Student: The target is a Roadblock/LAMTOR2 domain-containing protein from Selaginella moellendorffii.

Target sequence: MQYVSEETLKSISSHKGIVGTILTDSLGIPIKSSMDHATTTQYARYVALIVMKSKNLAADIEPTDTMMLVRVRTKLHELIVVPSEDYYIIIVQKVVVGDEHQHHQHHHQRQ

Starting nanobody, numbered sequentially along the chain: QVQLQESGGGLVQAGGSLRLSCAASGSIFSIDEQGWYRQAPGKQRELLASISDKGKTDYADSVKDRFTISRDNAKNTVYLQINSLKPEDTAVYYCNSVEKDSGSDYDYYWGQGTQVTVSS

The predicted pose of the binder on its target:
């Protein structure tokens, strides 16, 4: 368990697009974060509930299956929650397509 | 490492008051923020009050007229005064300390909790 959490966090943090990582216990309580307290609390607040409901869904579909992770993709970010035995790893990744940033606001607001 | 020890919980009648204490020991040079949380059975742990290293306090709306956080730096102790207690305040109360490490990560330390039970 400890090896996966520590080395996995270091490896993930080195990848492009990673905004931050949070380690929580199985109740979603923060243990370690690369982000400030306010941001960490916002991302961790519902993670235990999301994991529990997602595990229940997977088990209802196929009782012999095992949930590996949950992804929540928004317009700006992808939240990836990886449950381990006693910890959750929350990865916040930027969703970037280089051609999106000028389409609506900047073009219409030019003089 | 930071070690936290809560005390001051117990059984109290509705309308009563308690003063919770959270004594910090160990390596406490990098404290960024300290706080009090509670968790009732079947509910998520909720933040009640926090105090920054410079003394700025913040409160959850649900408790800000009844709860007061304070700190005694000489004793490395954070307090939560909880007044006008109601049965719905029954929970385990936890203190925490958030520290910024040398690698610019934030490390969270939690106490074991102290039970508060409010009877009608």

Tutor: Every structure and every shift in binding here comes from prediction, not measurement.

Student: What happens in the first round, when the binder's Asp105, in CDR3, changes to Trp?

Tutor: The design is predicted to bind more tightly and becomes the reference, the design on which further edits are made. Asp105 rests only against the target's Lys32. Trp keeps that contact and adds Leu9, Lys10 and Ser13 on a helix, plus Thr21, Ser33 and Ser34. Its broad ring probably covers surface that Asp cannot reach. The gain comes even though the binder's Asp101 now sits near the target's similarly charged Glu6.

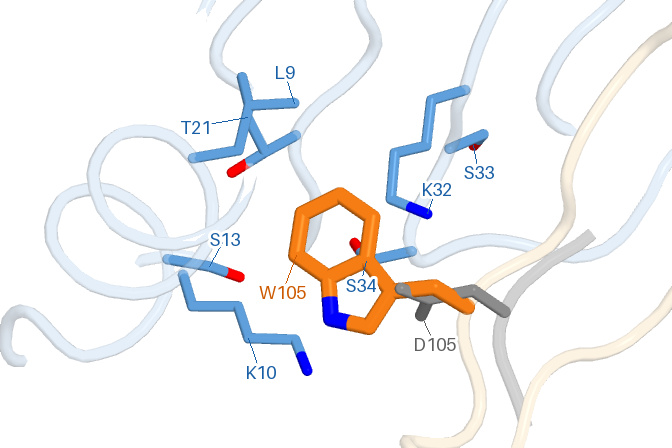
Asp105 to Trp, with the old side chain gray, the new one orange, and target residues including Leu9, Lys10, Ser13 and Lys32 blue. Only one of the repeated predictions is pictured each time, with dashes for its possible hydrogen bonds; a bond that most other predictions lack is treated as absent in the text.

Student: What about Asn96 to Asp, also in CDR3?

Tutor: It ranks about level with the reference, so it is not kept. Asn96 has no consistent partner, and Asp only grazes the target's His37, apparently too lightly to matter.

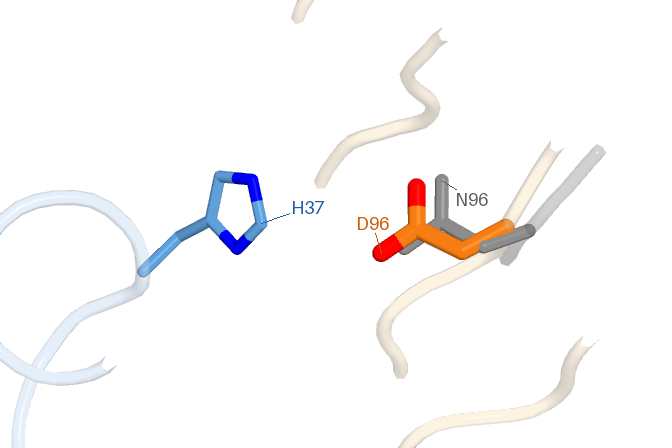
Asn96 to Asp, with the target's His37.

Student: And Asp101 to Asn in the same loop?

Tutor: The edit is predicted to be tolerated, without a gain. Asp101 forms a salt bridge with the target's Lys32 but lies near Glu6, while neutral Asn only brushes both. Losing an attraction and a repulsion together may roughly cancel out.

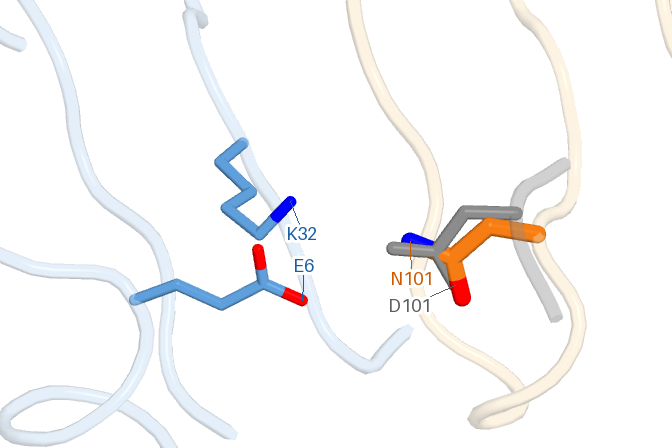
Asp101 to Asn, with the target's Glu6 and Lys32.

Student: How does Tyr106 to Pro in CDR3 fare?

Tutor: It ranks far worse. Tyr106 lies against the target's Met35 and Asp36, and its backbone hydrogen-bonds to that of Ser33, on a strand. The Pro variant cannot be placed reliably, so its contacts are unknown. Proline lacks an amide hydrogen and restricts the backbone, which plausibly disrupts this pairing.

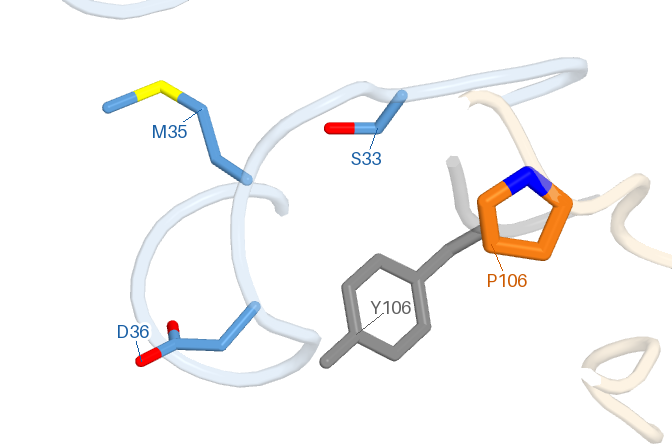
Tyr106 to Pro, with the target's Ser33, Met35 and Asp36.

Student: What does Tyr108 to Ser do, further along CDR3?

Tutor: This variant is predicted to bind more weakly. Tyr108 contacts the target's Pro30, Ile31, His37 and Thr40, hydrogen-bonds to His37, and pairs its backbone with Ile31. Ser retains only the Ile31 interactions. The missing ring is the likely cost, despite a new contact between the binder's Tyr106 and the target's Ser34.

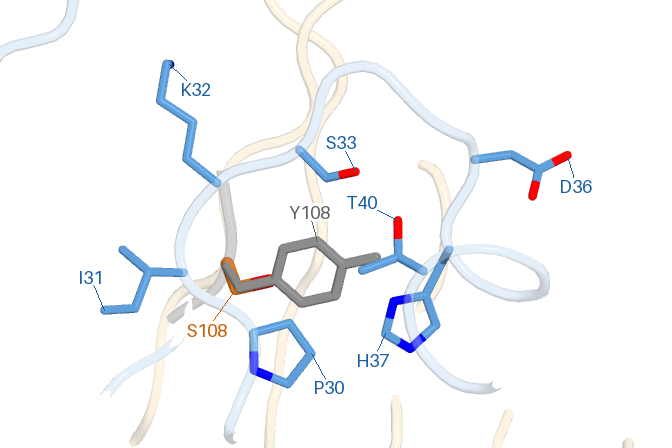
Tyr108 to Ser, with target residues including Pro30, Ile31, His37 and Thr40.

Student: And Tyr108 to Asp?

Tutor: It underperforms the reference in silico. Asp keeps the backbone bond and touches the target's Pro30 and Ile31, but no longer reaches His37 or Thr40 on the helix. The binder's Gln44 picks up the target's Leu49, which seems not to make up for a short, charged side chain replacing a ring.

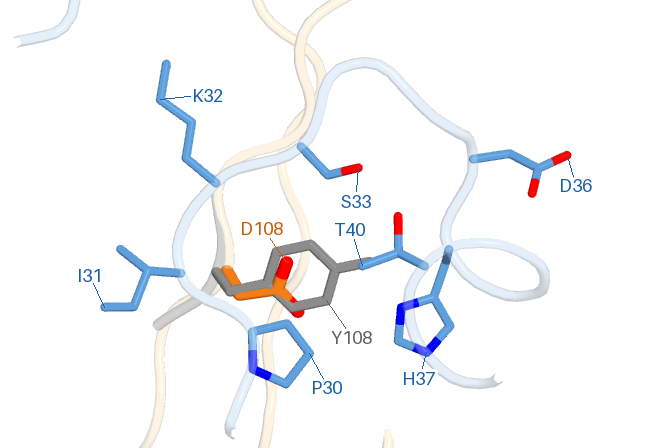
Tyr108 to Asp, with target residues including Pro30, Ile31, His37 and Thr40.

Student: What comes of Trp105 to Thr?

Tutor: The result is inferior by the score. Of the whole target patch under Trp, Thr touches only Ser34. It is presumably too small to span the gap between helix and strand.

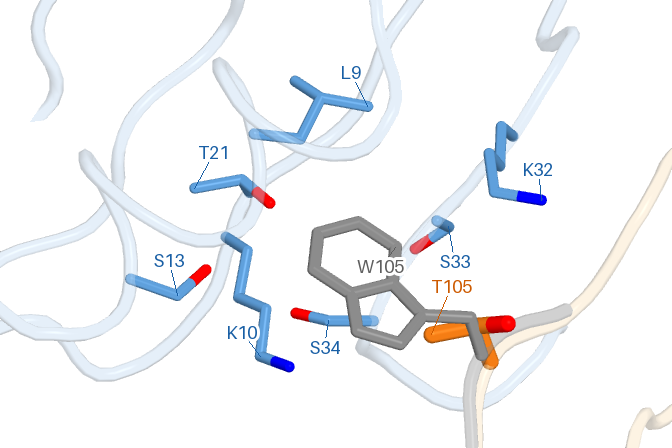
Trp105 to Thr, with target residues including Leu9, Lys10, Lys32 and Ser34.

Student: How about Gly103 to Ala in CDR3?

Tutor: Predicted binding is essentially unchanged. Gly103 makes no lasting contact, and the added methyl group merely skims the target's Lys10.

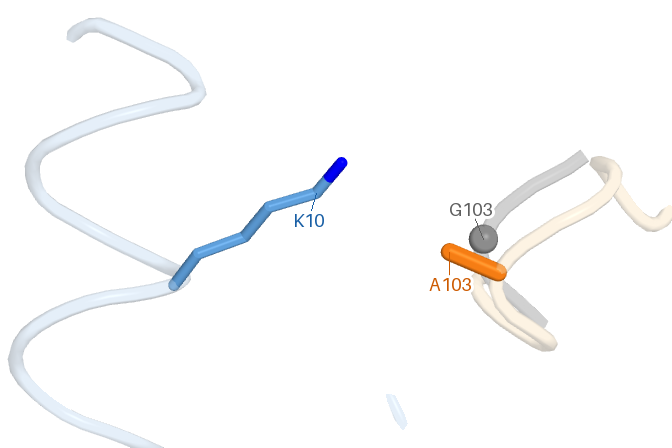
Gly103 to Ala, with the target's Lys10.

Student: Where does Trp105 to Val rank?

Tutor: It ranks worse, so Trp stays. Val touches the target's Lys10 and Lys32 but loses the rest of the patch, and the binder's Asp101 loses its salt bridge to Lys32. Taken with Asp and Thr, this suggests the position needs size, and hydrophobicity alone is not enough.

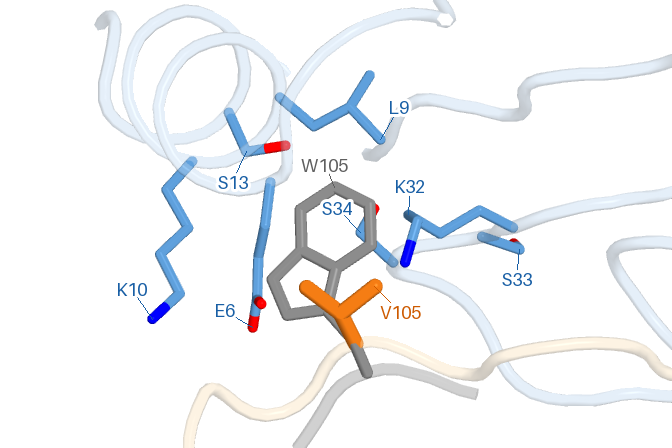
Trp105 to Val, with target residues including Leu9, Lys10, Ser13 and Lys32.

Student: What does the round with Asp107 to Asn, in CDR3, show?

Tutor: The two designs rank about equally. The salt bridge to the target's Lys32 becomes a hydrogen bond, so a neutral polar partner appears to serve as well as a charged one.

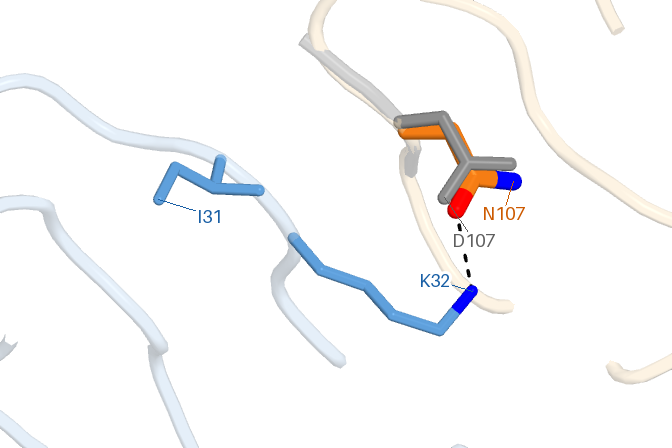
Asp107 to Asn, with the target's Ile31 and Lys32.

Student: And Ser104 to Ile, in that loop too?

Tutor: It makes no clear difference in silico. Ile settles against the target's Ser34, which Ser hardly reaches, but the salt bridge from the binder's Asp101 to the target's Lys32 disappears. These changes may offset each other, or both may be minor.

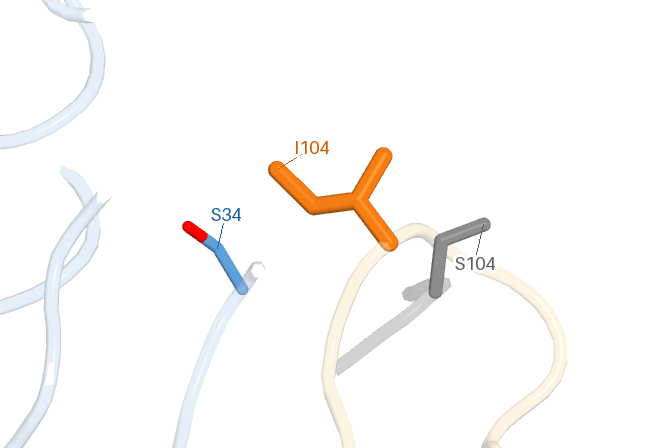
Ser104 to Ile, with the target's Ser34.

Student: What happens with Asp101 to Arg?

Tutor: The charge reversal is predicted to be tolerated, though it offers no advantage. Arg gives up both the bridge to the target's Lys32 and the approach to Glu6, and finds no stable partner. Together with the Asn result, this implies that position 101 contributes little overall.

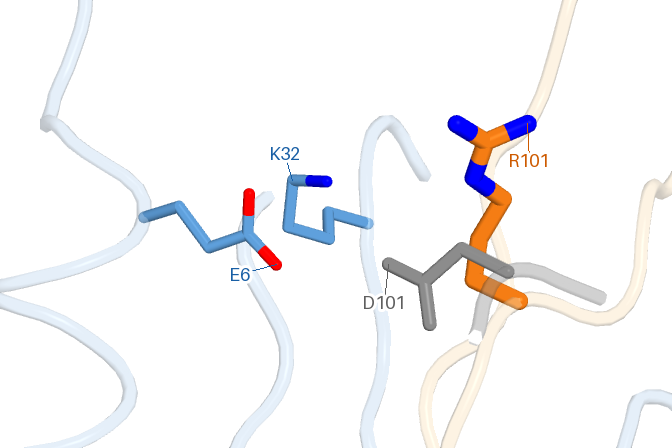
Asp101 to Arg, with the target's Glu6 and Lys32.

Student: How does Tyr108 to Pro turn out?

Tutor: It is predicted to be severely damaging. No trustworthy bound arrangement emerges, so the reason has to be inferred. Pro removes the aromatic ring and probably also disturbs the backbone bond to the target's Ile31, which Ser and Asp both preserve.

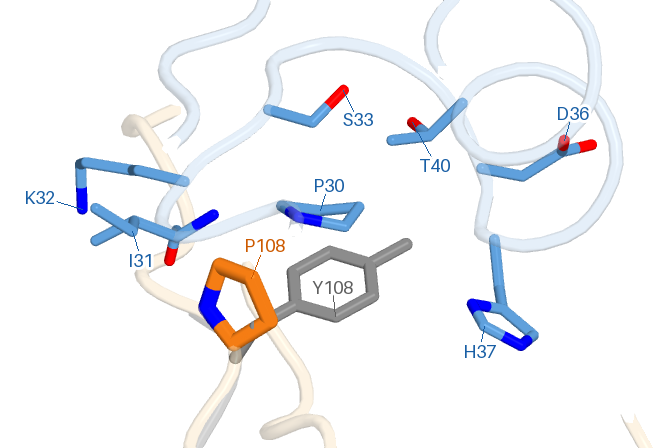
Tyr108 to Pro, overlaid on the reference's pose, with target residues including Pro30, Ile31 and His37.

Student: What about Tyr106 to Gly?

Tutor: It ranks about the same as the reference. Gly loses the contacts with the target's Met35 and Asp36 yet keeps the backbone bond to Ser33. Set beside the Pro result, this suggests that the backbone matters here much more than the side chain.

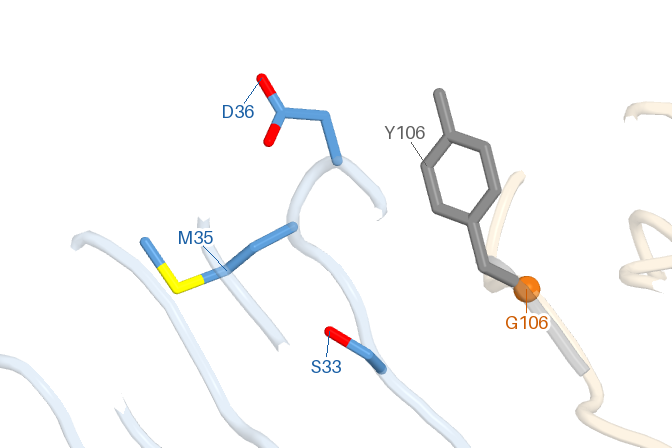
Tyr106 to Gly, with the target's Ser33, Met35 and Asp36.

Student: And the binder's Glu33 to Tyr, in CDR1?

Tutor: By the score it is neither superior nor inferior. Tyr leans on the target's His37, which Glu only brushes, but the fuller contact brings no evident benefit. The reference still carries only Asp105 to Trp.

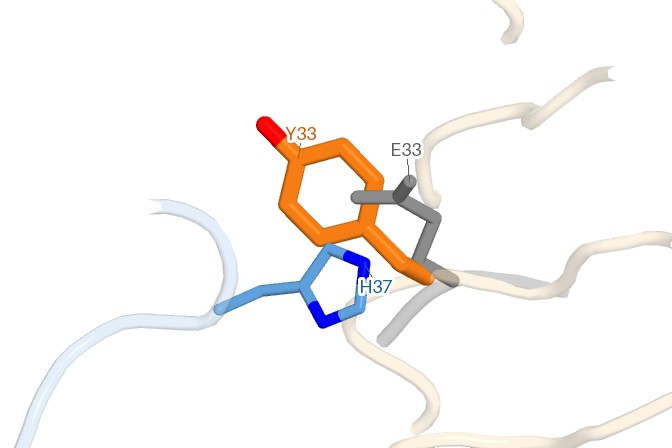
Glu33 to Tyr, with the target's His37.

Student: What does Tyr108 to Trp do?

Tutor: It outperforms the reference in silico and is kept. Trp holds the contacts with the target's Pro30, Ile31, His37 and Thr40 and the backbone bond to Ile31, while the hydrogen bond to His37 goes. Elsewhere, the binder's framework Tyr37 gains a hydrogen bond to the target's Thr41, its Leu47 meets His37, and its Tyr106 meets Ser34. Aromatic bulk seems to count for more than Tyr's hydroxyl, and the larger ring may also seat the framework better.

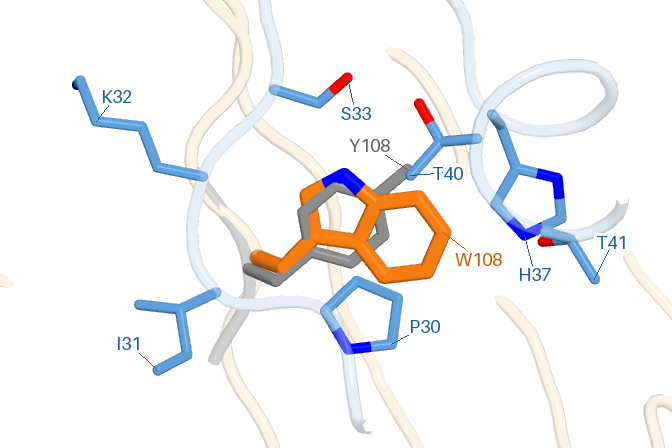
Tyr108 to Trp, with target residues including Pro30, Ile31, His37, Thr40 and Thr41.

Student: Which design is best overall?

Tutor: The one combining Asp105 to Trp and Tyr108 to Trp, which ranks far better than the start and has a confidently predicted interface.

Final sequence: QVQLQESGGGLVQAGGSLRLSCAASGSIFSIDEQGWYRQAPGKQRELLASISDKGKTDYADSVKDRFTISRDNAKNTVYLQINSLKPEDTAVYYCNSVEKDSGSWYDWYWGQGTQVTVSS

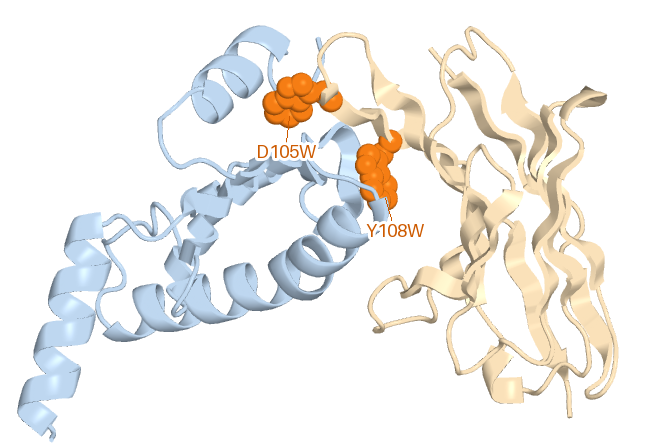
The final complex, with the target pale blue, the binder pale orange, and the edited side chains Trp105 and Trp108 as orange spheres.

Student: So what does this target want from a binder?

Tutor: The predictions favor a CDR3 that pairs its backbone with the target's strand at Ile31 and Ser33 and carries two large aromatic side chains. Trp is the best residue tried at both sites: at binder position 105 it reaches from the target's Leu9 helix to Lys32, and at 108 from Pro30 to the His37 helix.

The binder's framework adds modelled contacts, with Arg45 and Trp110 against the target's Ile29 and Gln44 bonded to the backbone of the target's Arg45, though no edit tests their importance. Binder positions 33, 96, 101, 103, 104 and 107 accept the edits tried without gain, and 106 can do without its side chain. What the predictions disfavor is a small side chain at 105 or 108 and, above all, proline at 106 or 108, where the backbones pair.